Our target is a DUF302 domain-containing protein from a Gemmatimonadota bacterium, and the sequence here may be just one domain of it. DUF stands for "domain of unknown function", so the name tells us little about what it does.

Target sequence: MNGISAVLLGLGLWLTPATGDGLVQIRSNATAAATMARVGPALATRGLRLFATVDHAANARAVNLDLRPSTVFIFGNPAVGTLVIQCAATAAIDLPLKLLVWEEKDGSVWVGYNDPEWLARRHEIGECGGVLTGMRRALAELAGEVAGKPAG

The site is built mostly from helices. One stretch offers a greasy strip, with Ala79, Val80 and Leu83 beside the more polar Thr82 and Gln86. A second runs from Gly129 and Gly130 through Val131, Thr133 and Gly134 to Arg137, so it mixes small residues with a positive charge. Around the edges sit Arg46, Asn77 and Glu127. A binder therefore meets grease in the middle and polar or charged groups at the rim.

Everything that follows, structures and outcomes alike, is a computer's prediction; nothing here was measured at the bench.

The binder is a helical miniprotein of 90 residues, and it is our first reference.

Starting design: MSEADDSRLVRELVDRIAEAARSGSGIDPFAILAEFFMSRRPTEADERILAEVRRQLLELTRRGEIDLDEAEMESTVRALERSIRRRRAR

In silico complex, binder last:
């Protein structure tokens, strides 16, 4: 049973990015560098802590390979993350939350993240679902701001 | 910890959470709750404080003074209660 297919068929009131695999993707209105520069301030205004970044293009260059811009920003709220992990220990493999900024071959720039609802299904979190609802809301707002969508 | 101290903490938490809920600031109101209880060594008063914060936030929500999702609040409170009990038992 593929529940994502049912959501895609339910057009109208849903702002559903095309995610069959739990990956939400939003096109940025700026260059990769400008989009990435938005991440720190957007996290700070939301009280979210940046734990680490993984600059895949820099890592590729370190071994003499070329890769278009691709950077993972790993962030969250440790208190909230710990609650989720206490509810389902396996959730730790997918936490902290992550935002990916990358450039496609055609020059388009994108912002992506794993839908916390996907995390909930994968780890059978169930009764901790309310904590993930807050994470989902925060991620959608953060990704929209980083992609340059108008507030509102 | 005295009952007066408990009442002050409840008021401070409710005020901060309600402000986050009203402002549309992007700060998750329930993250404020989680940060408070997860960042401290749990005391015997913590379950009482959490229960009273829950009660006051529900009242504000039902009167239309703030807009919080009641199911999300209940789920978050239950997770915090389990965490407080677990950490006190260790």
């Amino acid at each position: 049973m593929n529940g994502i297919s049912a959501v895609l068929l339910g057009l109208g009131l849903w702002l559903t990015p095309a995610t069959g695999d739990g990956l939400v993707q939003i096109r940025s209105n700026a260059t990769a560098a400008a989009t990435m520069a938005r991440v720190g301030p957007a996290l700070a205004t939301r009280g979210l802590r940046l734990f680490a970044t993984v600059d895949h293009a820099a890592n590729a260059r370190a071994v003499n390979l070329d890769l278009r811009p691709s950077t993972v920003f790993i962030f969250g709220n440790p208190a909230v993350g710990t609650l989720v992990i206490q509810c389902a220990a396996t959730a730790a493999i997918d936490l902290p939350l992550k935002l990916l900024v990358w450039e496609e071959k055609d020059g388009s720039v994108w912002v992506g993240y794993n839908d916390p609802e996907w995390l909930a299904r994968r780890h059978e979190i169930g009764e901790c679902g309310g904590v993930l609802t807050g994470m989902r809301r925060a991620l959608a707002e953060l990704a929209g701001e980083v992609a340059g969508k108008p507030a509102g | 910890m005295s009952e007066a101290d408990d009442s002050r903490l409840v008021r401070e938490l409710v005020d901060r959470i309600a402000e986050a809920a009203r402002s549309g600031s992007g700060i998750d109101p329930f993250a404020i709750l989680a940060e408070f209880f997860m960042s401290r060594r749990p005391t015997e008063a913590d379950e009482r404080i959490l229960a009273e914060v829950r009660r006051q936030l529900l009242e504000l929500t039902r009167r239309g003074e703030i807009d919080l999702d009641e199911a999300e609040m209940e789920s978050t409170v239950r997770a915090l209660e389990r965490s407080i009990r677990r950490r006190r038992a260790r």

In its modelled complex, helix 2 lies along the greasy strip through the binder's Met38, while helix 4 brings Glu72, Ser75, Thr76, Leu80 and Ser83 to the target. The binder's Asp28, in a loop, pairs with the target's Arg137. Each variant is compared with the reference of the moment, and a variant that improves on it takes its place.

## Variant 1: Glu35 to Met

The swap is Glu35 to Met, on helix 2, and it underperforms by a wide margin in silico. In the reference, the binder's Glu35 hydrogen-bonds to the target's Asn77 and rests against it. With Met, the model settles on no reliable placement, so there are no new contacts to read. A likely reason is polarity: Met cannot replace Glu's hydrogen bond to Asn77. The reference stays.

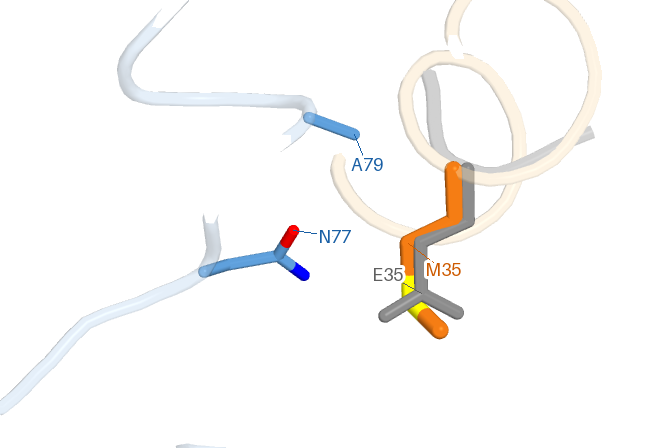
Glu35 to Met near the target's Asn77 and Ala79, with the old side chain in gray, the new one in orange and the target's residues in blue. Here and below, any dashes link polar atoms that lie close in one sampled model; the discussion ignores those that don't recur across predictions.

## Variant 2: Met38 to Leu

One turn along helix 2, Met38 becomes Leu, and predicted binding is reduced. The binder's Met38 lies against the target's Ala79, Thr82 and Leu83, right on the greasy strip. Leu is greasy too, yet the model loses confidence in how the variant sits. Perhaps the shorter side chain fills this spot less well, though without a trustworthy pose that remains a guess. We keep the reference.

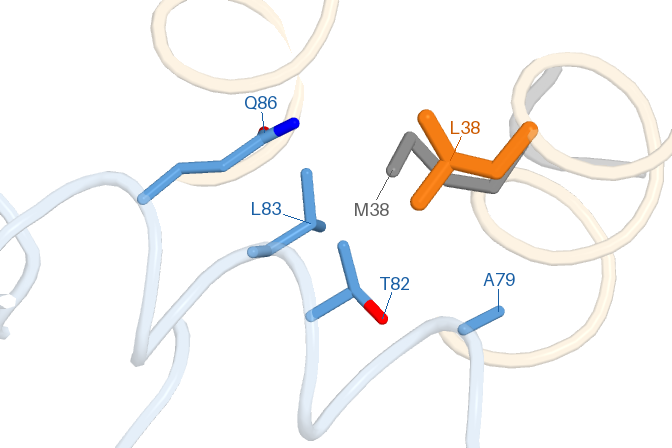
Met38 to Leu beside the target's Ala79, Thr82, Leu83 and Gln86.

## Variant 3: Ala34 to Phe

Also on helix 2, Ala34 to Phe is strongly disfavored by the calculation. The original Ala only grazes the target's Ala79, Val80 and Leu83, which might look like an invitation to add bulk. With Phe, however, no dependable pose emerges. The ring may simply be too large for the space between the helices. The reference is unchanged.

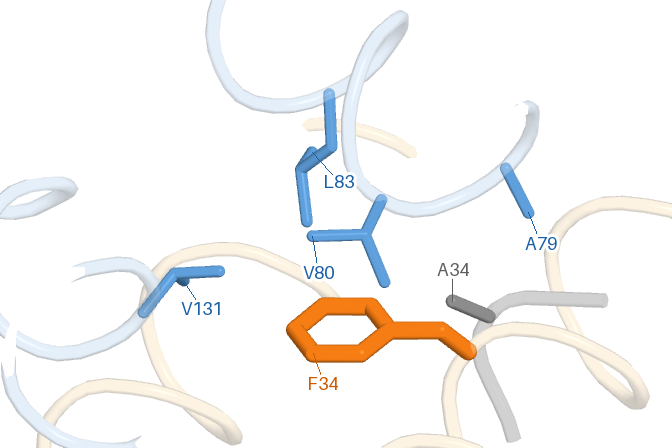
Ala34 to Phe near the target's Ala79, Val80, Leu83 and Val131.

## Variant 4: Glu72 to Tyr

Now to helix 4, where Glu72 becomes Tyr, and predicted binding is essentially unchanged. The binder's Glu72 touches the target's Gly130 and Thr133, hydrogen-bonds to the backbone of Gly134 and forms a salt bridge with Arg137. Tyr gives up that salt bridge and lies against Val131 and Gly134 instead. Nearby, the binder's Ser75 loses its hydrogen bonds to the backbones of the target's Glu127 and Gly130, while the binder's Ala34 gains contact with Val80. The ring's added surface may offset the lost charge pairing. With no gain, the variant is not carried forward.

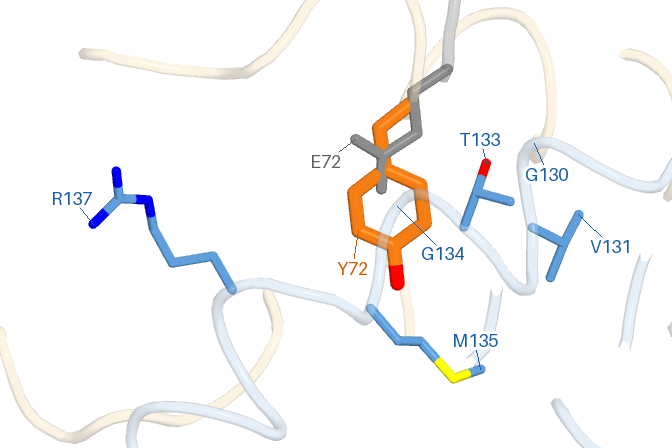
Glu72 to Tyr facing the target's Gly130, Val131, Thr133, Gly134, Met135 and Arg137.

## Variant 5: Gly26 to Gln

In the loop before helix 2, Gly26 becomes Gln, and this variant outperforms the reference in silico. Gly26 has no side chain to offer and only brushes the target's Arg46 and Glu141. Gln hydrogen-bonds to the target's Thr45 and Glu145 and lies against Thr45 and Arg46. The inference is straightforward: a polar side chain now meets a polar edge that was going largely unused. This variant becomes the new reference.

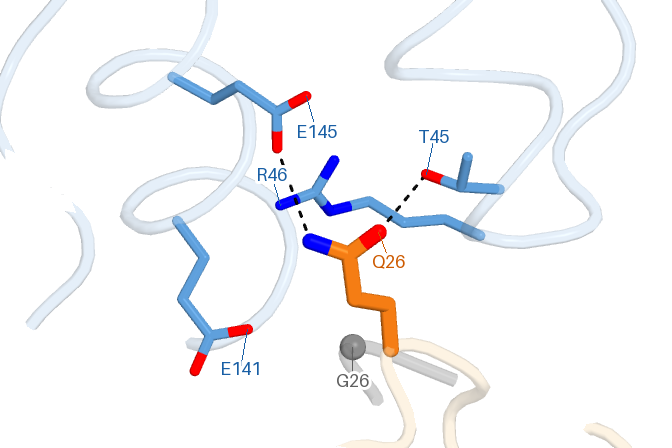
Gly26 to Gln at the target's Thr45, Arg46, Glu141 and Glu145.

## Variant 6: Glu35 to Met, again

We return to Glu35 to Met, this time with Gln26 in place, and again the swap is computed to be highly unfavorable. In this reference, the binder's Glu35 still hydrogen-bonds to the target's Asn77 and touches both Asn77 and Ala79. Met again leaves the model without a pose it trusts. The same inference holds in both backgrounds: this position seems to need a polar partner for Asn77. The reference keeps its Glu35.

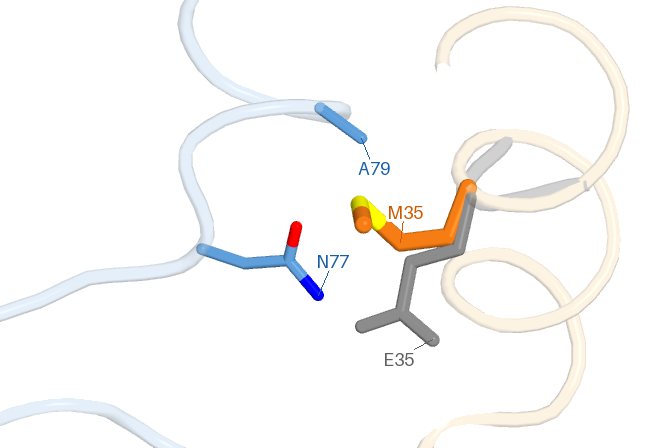
Glu35 to Met, laid onto the earlier design's pose, near the target's Asn77 and Ala79.

## Variant 7: Met38 to Pro

At Met38 we now try Pro, and the variant falls far short of the reference in silico. Met38 was covering the target's Ala79, Thr82 and Leu83, and with Pro the predicted complex is no longer well defined. Pro is a poor fit within a helix, so the swap probably disturbs helix 2 itself as well as removing the Met side chain. We stay with the reference.

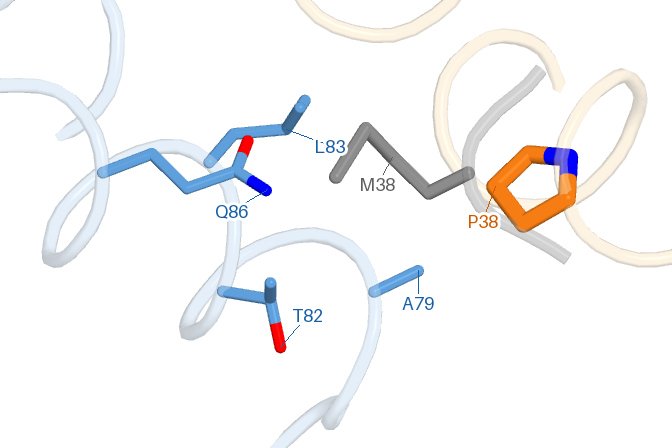
Met38 to Pro beside the target's Ala79, Thr82, Leu83 and Gln86.

## Variant 8: Ala34 to Ile

Back at Ala34, the swap is now to Ile, and it is favored by the calculation. Where the binder's Ala34 made only glancing contact, Ile34 reaches the target's Ala79, Val80, Leu83 and Val131 together. This is the position where Phe did so badly, which suggests that there is room for more grease here, but not for a large ring. The variant with Ile34 is our new reference.

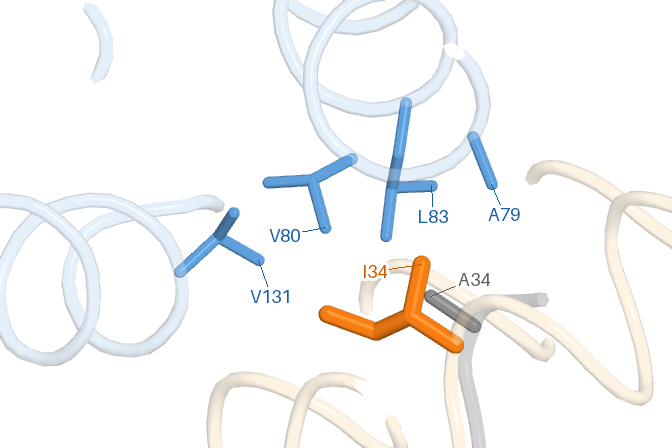
Ala34 to Ile among the target's Ala79, Val80, Leu83 and Val131.

## Variant 9: Glu72 to Leu

On helix 4, Glu72 becomes Leu, and predicted binding is reduced. Leu keeps contact with the target's Gly130 and touches Gly134, but the salt bridge to Arg137 goes. So does the one between the binder's Asp28 and Arg137, along with Ile34's contact with Val131 and Ser75's hydrogen bond to the backbone of Gly130. Leu brings neither charge nor polarity to this mixed surface, which may explain the loss. Tyr, which held level here in an earlier background, at least has a polar group and a larger surface. The reference stands.

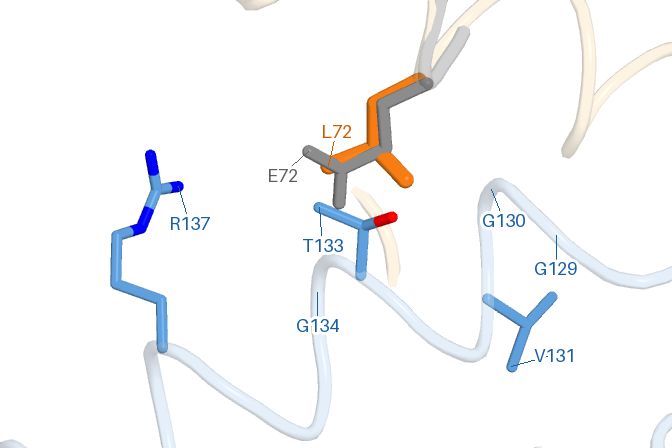
Glu72 to Leu facing the target's Gly129, Gly130, Val131, Thr133, Gly134 and Arg137.

## Variant 10: Ser83 to Tyr

Further along helix 4, Ser83 becomes Tyr, and the swap is computed to be unfavorable. The binder's Ser83 makes a hydrogen bond to the target's Gln86. Tyr83 lies against Leu83 and Gln86 of the target, which sounds like a gain, but that hydrogen bond disappears and the binder's Glu72 loses its contacts with Gly130 and Thr133. One reading is that the bulky ring shifts the helix slightly and costs more than it adds. Ser83 remains in the reference.

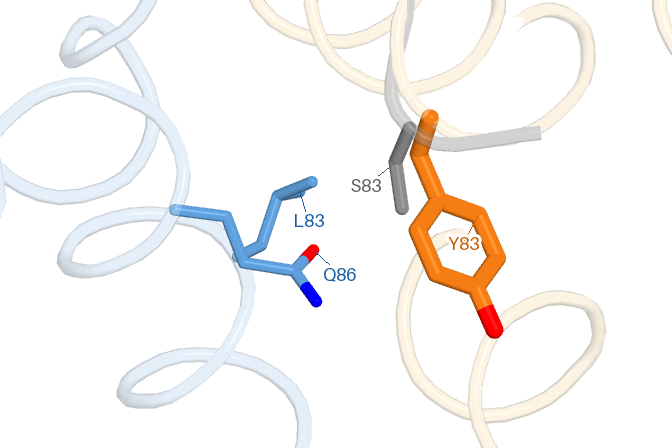
Ser83 to Tyr near the target's Leu83 and Gln86.

## Variant 11: Ile34 to Leu

Ile34 becomes Leu, a swap between side chains of equal size, and the variant underperforms by a wide margin in silico. Ile34 touched the target's Ala79, Val80, Leu83 and Val131; Leu34 keeps only Val80 and Val131. The binder's Ala79 and Leu80, over on helix 4, also lose their contacts with the target's Leu83. Since size and greasiness barely change, the shape of the side chain is the likelier cause. Ile34 is retained.

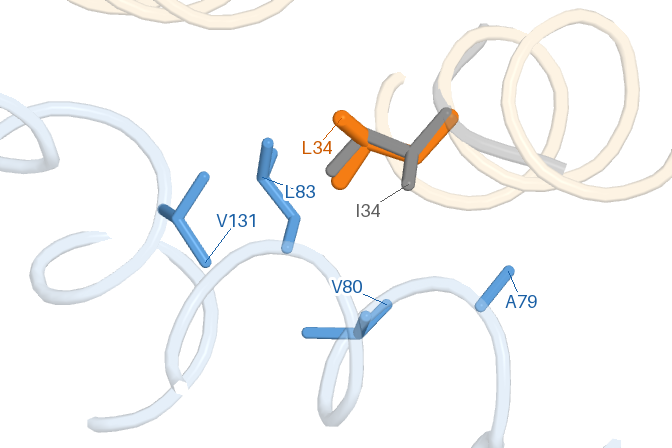
Ile34 to Leu among the target's Ala79, Val80, Leu83 and Val131.

## Variant 12: Thr76 to Ile

On helix 4, Thr76 becomes Ile, and predicted binding is improved. The binder's Thr76 was only skimming the target's Gly130 and Val131, whereas Ile76 settles firmly against both. There is a price: Ile34 loses its contact with Val131, and Glu72 its hydrogen bond to the backbone of Gly134. The extra greasy surface beside Val131 plausibly outweighs those losses. Ile76 joins the reference.

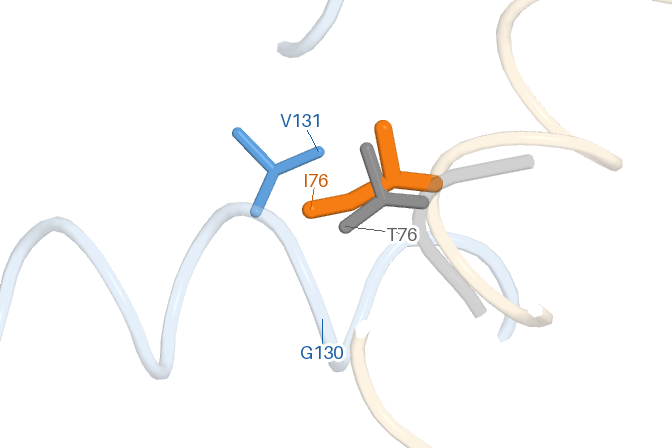
Thr76 to Ile against the target's Gly130 and Val131.

## Variant 13: Ala79 to Phe

The binder's own Ala79, on helix 4, becomes Phe, and the calculation disfavors it heavily. Ala79 touches the target's Leu83. Phe79 touches more, adding Cys87, Glu127 and Cys128, yet Ile76 loses its contact with Val131. More contacts do not mean better predicted binding here, and crowding by the large ring is a reasonable suspicion. The reference keeps the small Ala.

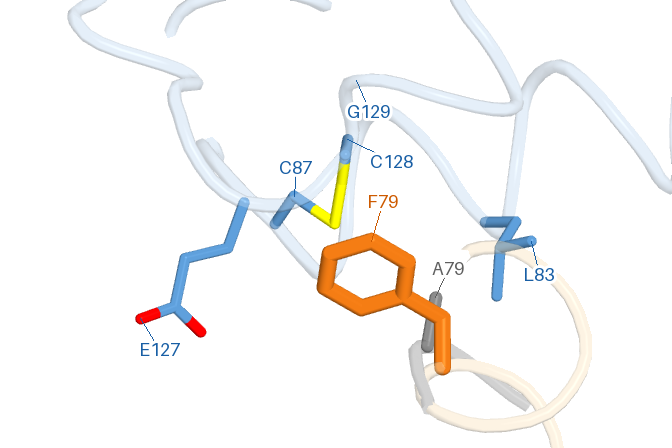
Ala79 to Phe near the target's Leu83, Cys87, Glu127, Cys128 and Gly129.

## Variant 14: Leu9 to Ala

Over on helix 1, Leu9 becomes Ala, and predicted binding is about the same. Neither side chain has a lasting contact with the target, which fits the flat result. The reference carries on with Leu9.

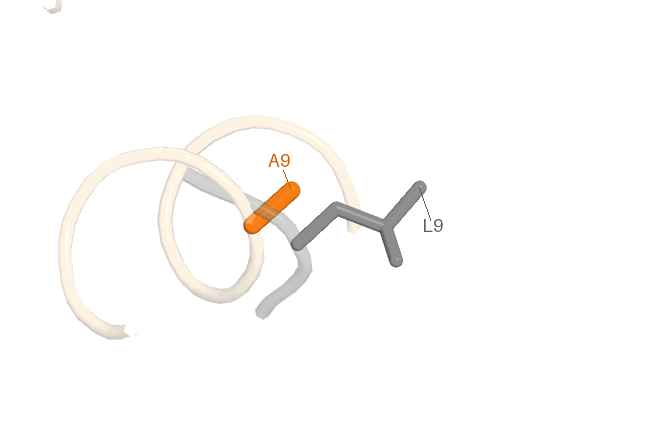
Leu9 to Ala on helix 1, with no target residue close enough to be drawn.

## Variant 15: Asp28 to Asn, Thr61 to Ile and Glu72 to Asp

Three swaps arrive together: Asp28 to Asn in the loop, Thr61 to Ile on helix 3 and Glu72 to Asp on helix 4. The combination outperforms the reference in silico. Asn28 trades its salt bridge with the target's Arg137 for a hydrogen bond to the backbone of Gly134 and contact with Ala138. Asp72 also lets go of Arg137, but hydrogen-bonds to Thr133 and touches Gly130, Thr133 and Gly134. The binder's Asp67 now pairs with Arg137, and its Phe30 reaches Gly134, while Ile34 gives up Ala79. Ile61 has no steady contact with the target, nor did Thr61. Because the swaps were never separated, we cannot say which one helps. The triple variant becomes the reference.

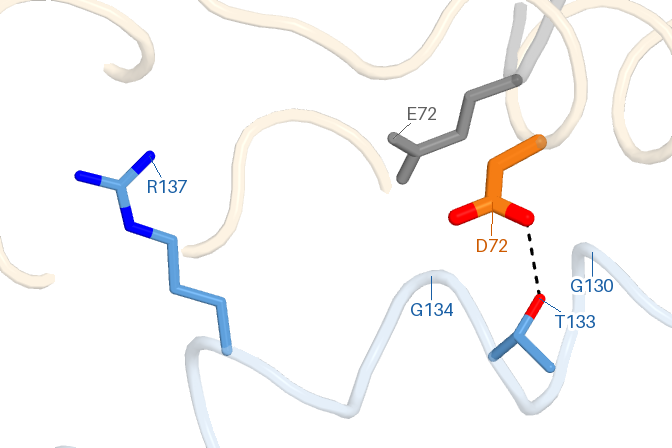
Glu72 to Asp, one of the three swaps, near the target's Gly130, Thr133, Gly134 and Arg137.

## Where the design ends up

That last variant is the best overall, and it is computed to be far better than the starting design. It carries Gln26, Asn28, Ile34, Ile61, Asp72 and Ile76.

Final design: MSEADDSRLVRELVDRIAEAARSGSQINPFAILIEFFMSRRPTEADERILAEVRRQLLELIRRGEIDLDEADMESIVRALERSIRRRRAR

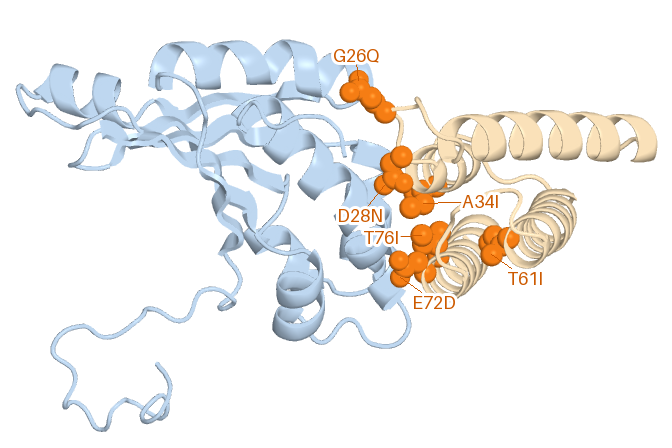
The whole final complex, with the target in pale blue, the binder in pale orange and the side chains that differ from the start as orange spheres.

## What this target wants from a binder

The predictions favor a greasy center with a polar rim. On helix 2, position 34 wants a mid-sized, branched side chain: Ile does well, while Phe and Leu fare badly. Position 38 favors Met over Leu or Pro, and position 35 favors Glu, facing the target's Asn77, over Met. On helix 4, Ile suits position 76, beside the target's Val131, while positions 79 and 83 favor the small Ala and Ser over large rings.

At the rim, Gln at position 26 makes use of the target's Thr45, Arg46 and Glu145. Position 72 seems to prefer a polar or acidic side chain over Leu. Asp is promising there, as is Asn at position 28, but both were tested only as part of the triple variant. An acidic residue near the target's Arg137 appears in every reference, although Tyr at position 72 shows that one such pairing can be lost without a predicted penalty.

What to avoid, on these predictions, is bulk pushed between the closely packed helices, Pro within helix 2, and grease where the target offers a polar partner. It is also worth remembering that a longer list of contacts did not always mean a better computed result.